Client: The target is a Sel1 repeat family protein from Acinetobacter: MWITKSAHNDNRVASYDLGVIYHEGKIIQKDLDRAIYWYKYSANLGYSPAQLHLVNLYQLGYGTTTPENKALAQDMYQEKIDSKSVQAFMFMAESYHYGRNDFPLDLQLARQWYQNAANLGLREAKERLKNLK

The starting antibody Fv, numbered sequentially along each chain, is: VH: EVQLLESGGGLVQPGGSLRLSCAASGFTIRIDDMSWVRQAPGKGLELVSDIGVKFLSYATYYSDSVKDRFTISRDDSKNTLYLQMNSLRAEDTAVYYCTVDGFFILGYWGQGTLVTVSS VL: DIQLTQSPSSLSASVGDRVTITCRASQSLNKNGINRLHWYQQKPGKAPKLLIYRASRLQSGVPSRFSGSGSGTDFTLTISSLQPEDFATYYCQHYYSNPFTFGGGTKVEIK

Here is the predicted structure of the unmutated complex.
């Protein structure tokens, strides 16, 4: 509903959480269409975790869409990387570290992303690096 | 190859009806909101109607100028958006564009179909 | 509804010129640090094409001579060195709230 879109425009965390609920399929049946819809909503509000999930799902071929929409998603994500968002770096690091929500488990990539966050001074990232092999 | 192709335009008398179609190929519309945007000859762009996705009950919007005369719909199984236009008036004369409302940005547009309402 | 005022309504320019087009909104378009103002190019007989989204981000495939700037209520589209294929009408559009609306357009013509 039109009102529903307006009600969710300012709540990027809540719409992201809806995306995750449909993506994981633990409480509600997994539904990637709904997950992608809410990730798009949240990503459009600037929420880095939603942008990262969306890019990953598009790269895996889910949610068939136009090349223009894929490029928009990638560009919104790249803006966070270029601005050195600690939130985005840690999200990428943890996603590869634990291999969740259709991310591959890849400790080499996880280390690289933790290092990016650690270079920005984040104490948590430095601690995570000490515990990686 | 990605395409949005509008059809169903033409010449119609005032009071008449037309049904526009917008067929998508090379991608699926089922997870995107969709819009009709029109442009009268020599004029700017105007939102006509917008329709949401199935799991949000196809929530719709109509501009005041077309409300109660036009009906937007979609058939995701045919990957097609529709606009039923009734009680047509001369001021409805325009090129009608189908567009994808992705990320609340109109990132992809069809080529348009001309509707001419004249006596 | 949010109103967008574009200026100028038309301009004449030569290839190589720097062109600047403005769009003023009746209220701020900034929501959560994001300016929800977009720019489209339309050539005669063709559909609009997205150029710039969120005031300043270039859509994929758009030449770097296009740039957008501004925040809140005042926005600018700049073409740094006009090319023959840039003669078109340019529209700003907000999607801050529903309904979205467009500016009146700026026609860029060859001198």
């Amino acid at each position: 509903m039109w009102i529903t879109k307006s009600a969710h425009n300012d709540n990027r965390v809540a719409s992201y959480d809806l995306g995750v609920i449909y993506h994981e399929g633990k409480i509600i049946q997994k539904d990637l269409d709904r997950a992608i819809y809410w990730y798009k909503y949240s990503a459009n509000l600037g929420y880095s975790p939603a942008q990262l999930h969306l890019v990953n799902l598009y790269q895996l071929g889910y949610g068939t869409t136009t090349p223009e929409n894929k490029a928009l998603a990638q560009d919104m994500y790249q803006e966070k990387i270029d601005s050195k968002s600690v939130q985005a770096f840690m999200f990428m690091a943890e996603s590869y570290h634990y291999g969740r929500n259709d991310f591959p488990l890849d400790l080499q990539l996880a280390r690289q992303w933790y290092q990016n966050a650690a270079n920005l001074g984040l104490r948590e990232a430095k601690e995570r690096l000490k515990n990686l092999k | 190859e990605v395409q949005l192709l509008e059809s169903g335009g033409g010449l119609v008398q005032p009071g008449g009806s037309l049904r526009l179609s917008c067929a998508a190929s090379g991608f699926t519309i089922r997870i995107d909101d969709m819009s009709w945007v029109r442009q009268a000859p020599g004029k700017g762009l105007e939102l006509v109607s917008d329709i949401g996705v199935k799991f949000l009950s196809y929530a719709t919007y109509y501009s005041d100028s077309v409300k109660d005369r036009f009906t937007i719909s979609r058939d995701d199984s045919k990957n097609t958006l529709y606009l039923q236009m009734n009680s047509l008036r001369a001021e409805d004369t325009a090129v009608y564009y189908c567009t994808v409302d992705g990320f609340f940005i109109l990132g992809y547009w069809g080529q348009g179909t001309l509707v001419t309402v004249s006596s | 509804d949010i109103q967008l005022t574009q200026s100028p309504s038309s301009l004449s320019a030569s290839v190589g010129d720097r062109v600047t087009i403005t769009c003023r909104a009746s209220q701020s378009l900034n929501k959560n640090g994001i300016n929800r103002l977009h720019w489209y190019q339309q050539k005669p007989g063709k559909a609009p094409k997205l150029l710039i989204y969120r005031a300043s981000r270039l859509q994929s495939g758009v030449p770097s001579r296009f740039s957008g700037s501004g925040s809140g209520t005042d926005f600018t589209l700049t073409i740094s060195s006009l090319q023959p294929e840039d003669f078109a009408t340019y529209y700003c559009q907000h999607y801050y709230s529903n309904p979205f609306t467009f500016g009146g357009g700026t026609k860029v013509e060859i001198k």

Consultant: Every structure and binding effect discussed here is a prediction, and none comes from measurement.

Client: Heavy F27, in CDR-H1, rests against target T65 and T66. Is predicted binding preserved in the heavy F27H variant?

Consultant: No, it's sharply reduced, and the model cannot place the antibody with confidence. Histidine keeps a ring but is smaller and more polar, so this spot probably needs phenylalanine's hydrophobic face. The starting design remains the parent, the best so far, on which each variant is built.

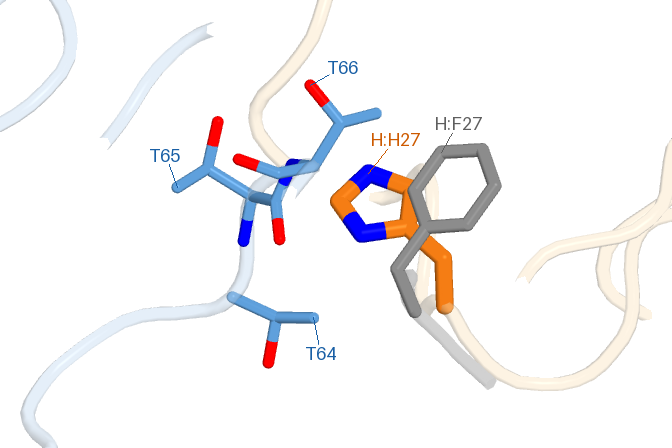
Heavy F27H near target T64, T65 and T66, with the old side chain gray, the new one orange and target residues blue. In every panel, a dashed line is a polar contact in that particular model; some don't hold up in repeat predictions, and the text doesn't count them.

Client: Light Y53, a framework residue, lies on target L72 and hydrogen-bonds to D75. Is light Y53Q predicted to bind more strongly?

Consultant: No, it appears to bind far more weakly, with no reliable pose. Glutamine can still form hydrogen bonds, so the likelier problem is losing a flat ring against target L72.

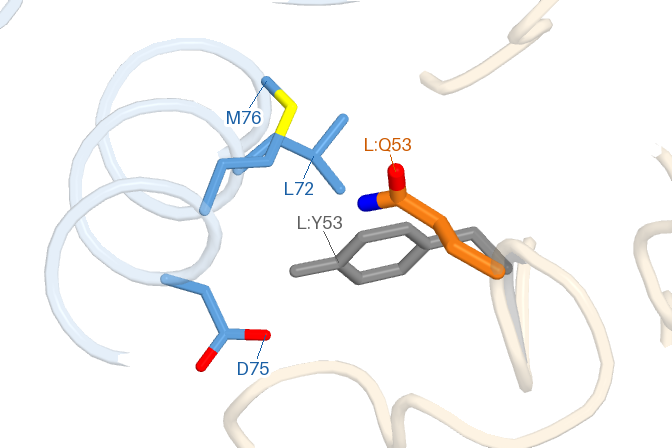
Light Y53Q, overlaid on the parent's pose, with target L72, D75 and M76.

Client: Heavy F103, in CDR-H3, nestles among target K40, N44, L54, N69, L72, A73 and M76. Light R54, in CDR-L2, hydrogen-bonds to target N44. What does heavy F103V + light R54Y do?

Consultant: It weakens predicted binding. The tyrosine contacts target N44 and M76, but the valine trades that whole pocket for target Y41, keeping just a backbone bond to N44. Two salt bridges to target K5 also disappear. Valine may be too short, though the blame cannot be divided between the swaps.

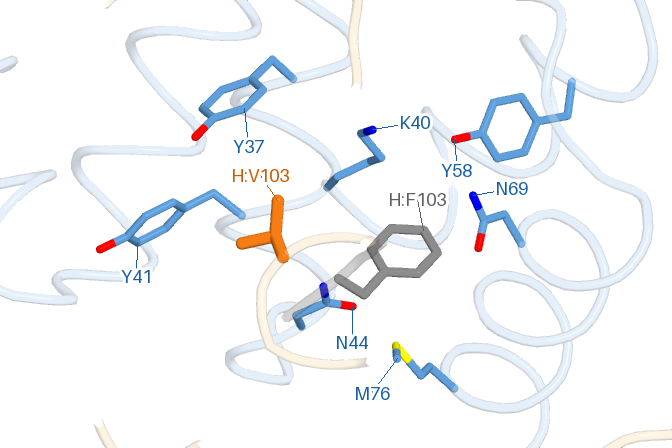
Heavy F103V with target Y37, K40, Y41, N44, Y58, N69 and M76.

Client: Heavy I31, in CDR-H1, touches target D33, I36 and G63, and its backbone bonds to K40. Would heavy I31N be a step backward?

Consultant: Yes, predicted binding worsens. Asparagine keeps the backbone bond and adds a hydrogen bond to target D33, but loses I36 and G63. The new polar contact apparently cannot replace that nonpolar fit.

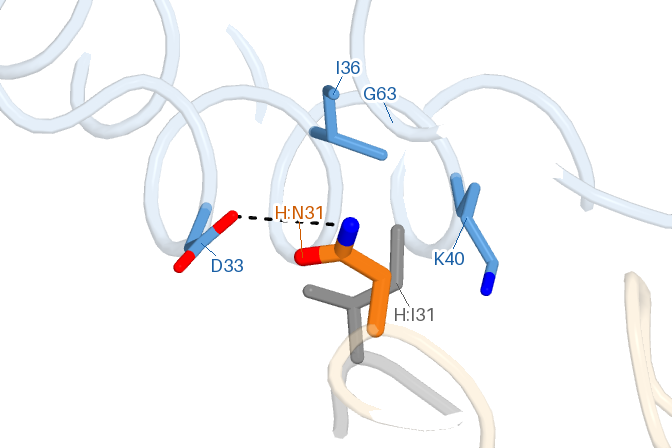
Heavy I31N with target D33, I36, K40 and G63.

Client: Heavy F27 sits on target T65 and T66, while light R57, in CDR-L2, touches target E79 and bonds to the D75 backbone. Does heavy F27Y + light R57K weaken or strengthen the grip?

Consultant: It weakens it greatly in the prediction, leaving no trustworthy pose. Both swaps look conservative, yet tyrosine adds a hydroxyl to accommodate, and lysine offers fewer hydrogen bonds than arginine. Either could be responsible.

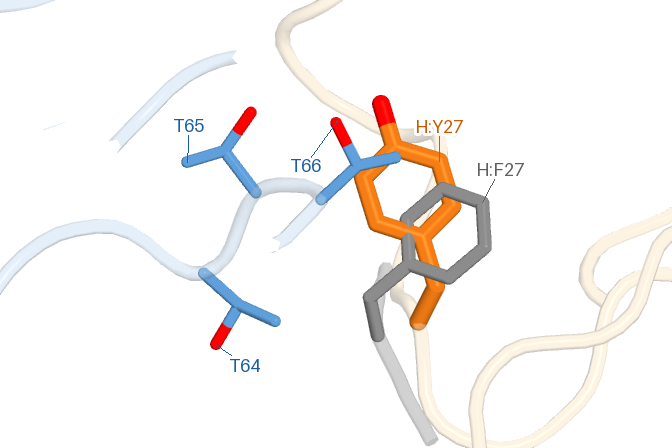
Heavy F27Y with target T64, T65 and T66.

Client: Heavy D33, in CDR-H1, forms a salt bridge with target K5 and a hydrogen bond with Y37. Heavy L56, in CDR-H2, leans on target Y37. Is predicted binding preserved with heavy D33L + L56R?

Consultant: Preserved and improved, so this becomes the parent. The leucine has no lasting target contact, while the arginine stays on target Y37 and hydrogen-bonds to H8. Other contacts with target K5 fall away as light N32 reaches target L45 and light R36 bonds to the target N44 backbone. The gain may come from this broader resettling, and neither swap can be credited alone.

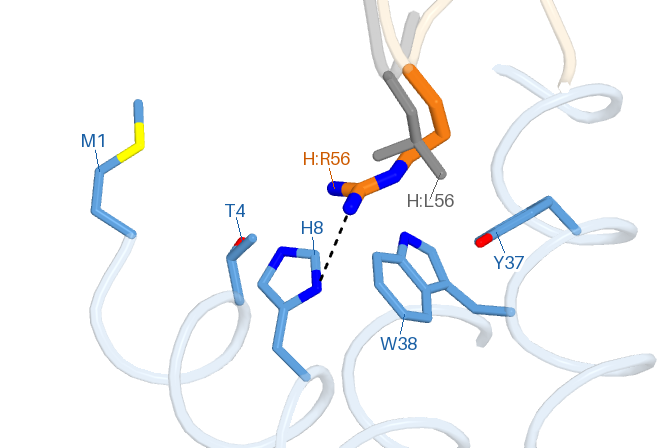
Heavy L56R with target M1, T4, H8, Y37 and W38.

Client: Heavy F103 now contacts target L54, Y58, N69, L72, A73 and M76. Heavy Y108, also in CDR-H3, lies against target T66 and E68. Is heavy F103L + Y108R predicted to bind more strongly?

Consultant: Yes, it appears to, and both swaps carry forward. Leucine makes fewer contacts but still meets target L72 and A73, while arginine forms a salt bridge with target E68. That charge pairing plausibly helps, with leucine hydrophobic and long enough to serve, although their effects are not separated.

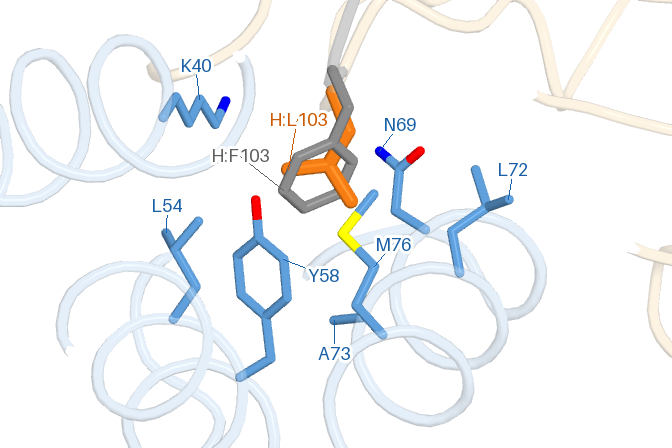
Heavy F103L with target K40, L54, Y58, N69, L72, A73 and M76.

Client: Heavy F55, in CDR-H2, sits against target R34, Y37 and W38. What does heavy F55D do?

Consultant: It weakens predicted binding severely. Aspartate gains a salt bridge to target R34 and hydrogen bonds to W38 and H8, but loses Y37. This aromatic patch seems to prefer a broad ring, and the cost of stripping water from a charge may cancel those new bonds.

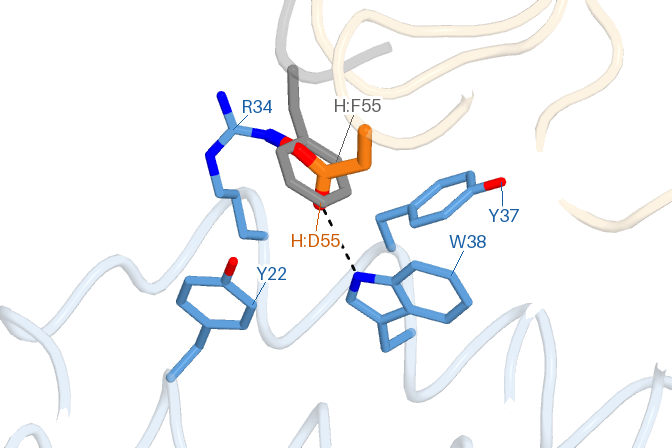
Heavy F55D with target Y22, R34, Y37 and W38.

Client: In CDR-H3, heavy F104 contacts target K40 and N44, and heavy G107 just grazes target E68. Would heavy F104P + G107R be a step backward?

Consultant: Yes, predicted binding worsens drastically, and no dependable pose emerges. Proline removes a ring's broad surface and constrains the backbone, while replacing glycine adds bulk and limits flexibility. Either might distort the loop.

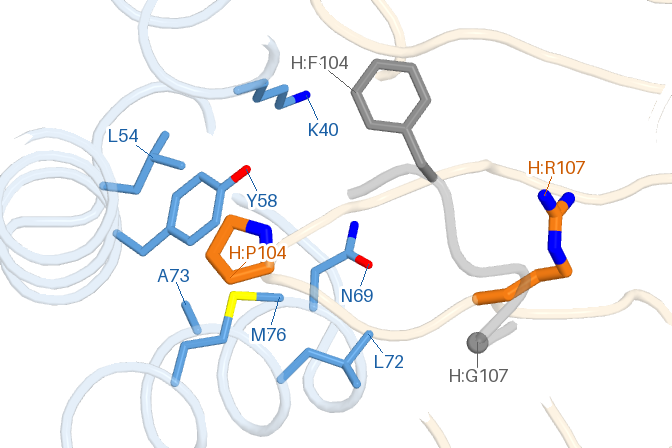
Heavy F104P + G107R, overlaid on the parent's pose, with target K40, L54, Y58, N69, L72, A73 and M76.

Client: Heavy F55 covers target R34, Y37 and W38, and light S60, in CDR-L2, only brushes target A71. Does heavy F55W + light S60V weaken or strengthen the grip?

Consultant: Neither, the predicted grip is essentially unchanged, so the parent stays. Tryptophan holds target R34 and Y37 and exchanges W38 for D33, while valine settles on target A71. Set beside the aspartate result, this suggests that an aromatic ring on target Y37 is what matters.

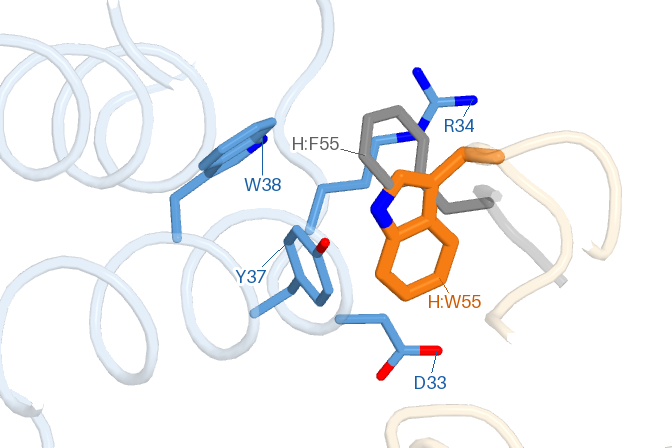
Heavy F55W with target D33, R34, Y37 and W38.

Client: Heavy G102, in CDR-H3, hydrogen-bonds through its backbone to target K40. Is predicted binding preserved with heavy G102S?

Consultant: Yes, essentially preserved, though the swap is not kept. Serine bonds to target N69 instead of K40, and a few contacts shift elsewhere. It looks like an even trade at a spot with room for a small side chain.

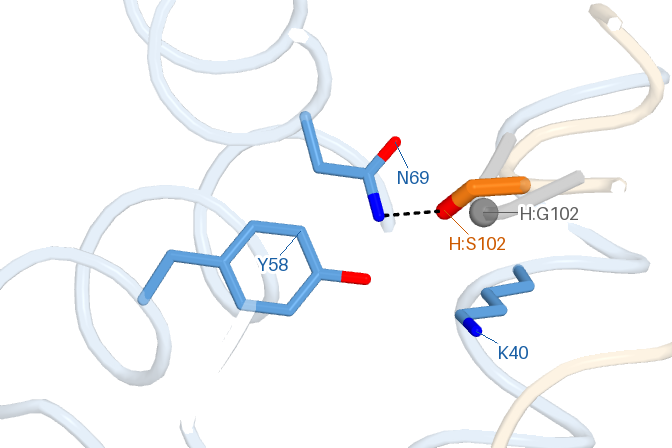
Heavy G102S with target K40, Y58 and N69.

Client: Heavy D32, in CDR-H1, makes a salt bridge with target K40. Is heavy D32F predicted to bind more strongly?

Consultant: No, it appears to bind much more weakly, and the model finds no convincing pose. Phenylalanine removes the lysine's charge partner and puts a bulky ring in its place, and both effects probably hurt.

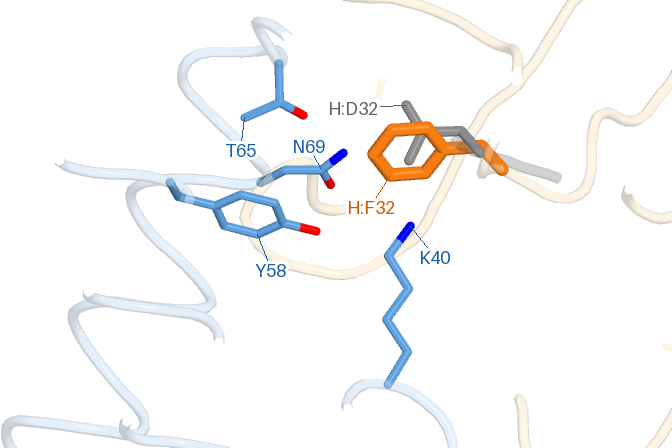
Heavy D32F, overlaid on the parent's pose, with target K40, Y58, T65 and N69.

Client: Heavy R108 lies along target E68 and forms a salt bridge with it. What does heavy R108W do?

Consultant: It weakens predicted binding. Tryptophan still touches target E68 but cannot pair with its charge, and a salt bridge from light R57 to target D75 also goes. As a lone swap, this supports the idea that positive charge suits the position better than bulk.

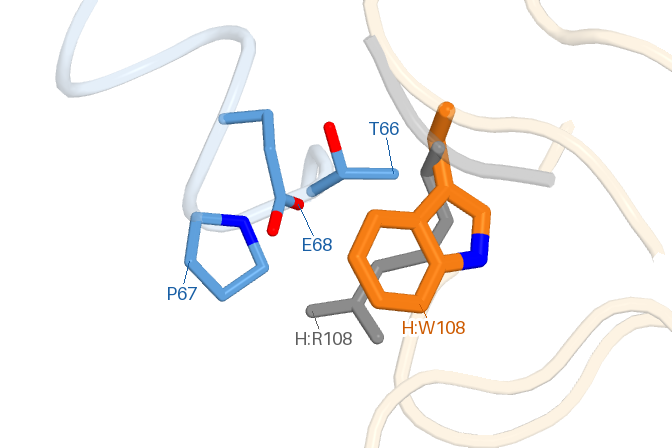
Heavy R108W with target T66, P67 and E68.

Client: In this parent, heavy F27 rests on target T66, and heavy R108 pairs with target E68. Would heavy F27S + R108V be a step backward?

Consultant: Yes, predicted binding worsens by a wide margin. Serine only skims target T64 and T65, and valine touches target T66 and E68 without a salt bridge. Light R57 again loses its bridge to target D75. Both swaps remove features that seem useful, so both may contribute.

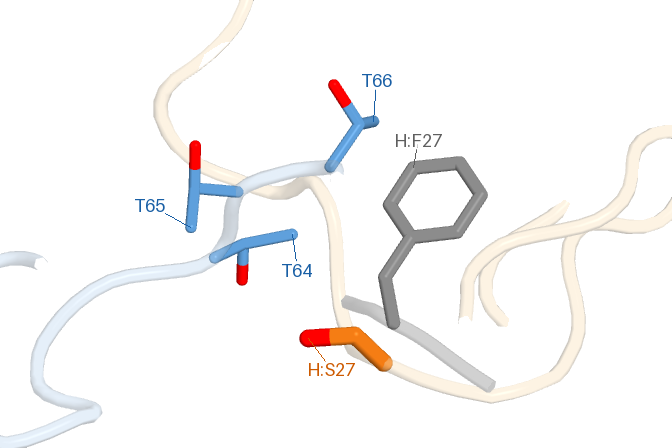
Heavy F27S with target T64, T65 and T66.

Client: Heavy F27 contacts target T66, and light R54 now lies on target M76. Does heavy F27S + light R54F weaken or strengthen the grip?

Consultant: It weakens the predicted grip a great deal. Serine hydrogen-bonds to target T65 but leaves T66. The new phenylalanine keeps target M76, while the bridge from light R57 to target D75 is lost. Every variant replacing heavy F27 fares badly, which points to that ring, though removing a positive charge near acidic target residues could also matter.

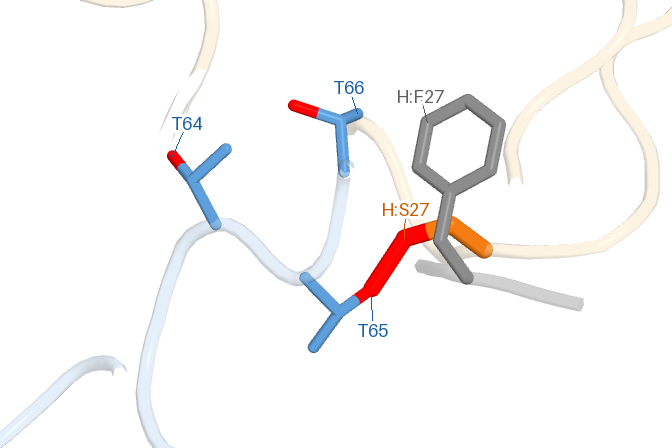
Heavy F27S with target T64, T65 and T66.

Client: Light Y53 lies against target L72 and D75 and hydrogen-bonds to D75. Is predicted binding preserved with light Y53H?

Consultant: Preserved and improved, so the swap is kept. Histidine loses the hydrogen bond but stays against both residues, and light R54 gains a salt bridge to target D75. Unlike glutamine, histidine retains a flat ring, and its smaller size may let the neighboring arginine reach the aspartate.

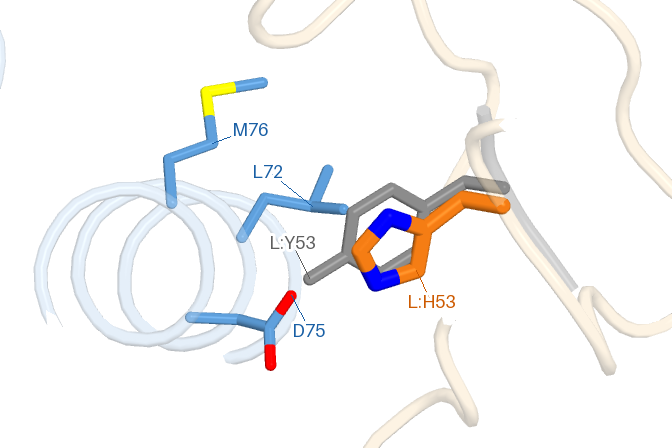
Light Y53H with target L72, D75 and M76.

Client: Which design is best overall?

Consultant: That last variant, which carries heavy D33L + L56R + F103L + Y108R and light Y53H. It is predicted to bind far better than the starting design, with a confidently modelled interface.

Its sequence is: VH: EVQLLESGGGLVQPGGSLRLSCAASGFTIRIDLMSWVRQAPGKGLELVSDIGVKFRSYATYYSDSVKDRFTISRDDSKNTLYLQMNSLRAEDTAVYYCTVDGLFILGRWGQGTLVTVSS VL: DIQLTQSPSSLSASVGDRVTITCRASQSLNKNGINRLHWYQQKPGKAPKLLIHRASRLQSGVPSRFSGSGSGTDFTLTISSLQPEDFATYYCQHYYSNPFTFGGGTKVEIK

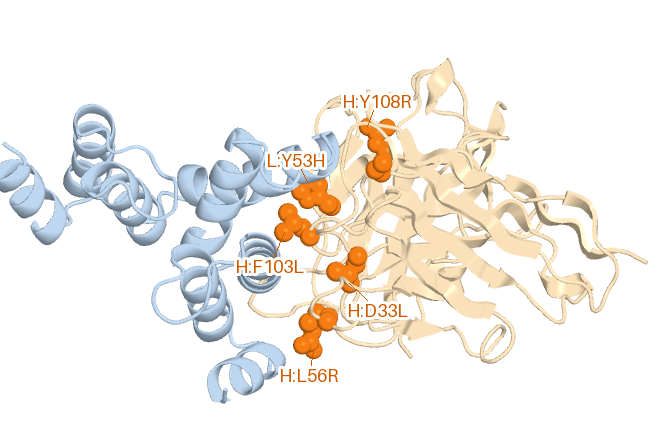
The whole final complex, with the target pale blue, the binder pale orange and side chains that differ from the start as orange spheres.

Client: What does this target want from a binder?

Consultant: The predictions favor nonpolar anchors combined with well-placed charges. The anchors are phenylalanine at heavy 27 on the target's T64 to T66 loop, isoleucine at heavy 31 against target I36 and G63, and a large aromatic at heavy 55 on target Y37. Target L72 takes leucine at heavy 103 and a ring, preferably histidine, at light 53.

For charges, they favor aspartate at heavy 32 facing target K40 and arginine at heavy 108 facing target E68. In the final model, light R54 and R57 also meet target D75 and E79, though neither is varied alone.

They argue against trading heavy 27, 31 or 55 for polar side chains, even when new hydrogen bonds form, and against bulky rings in place of the charges at heavy 32 and 108. More tentatively, they favor leaving heavy F104 and G107 alone, since these may help shape CDR-H3.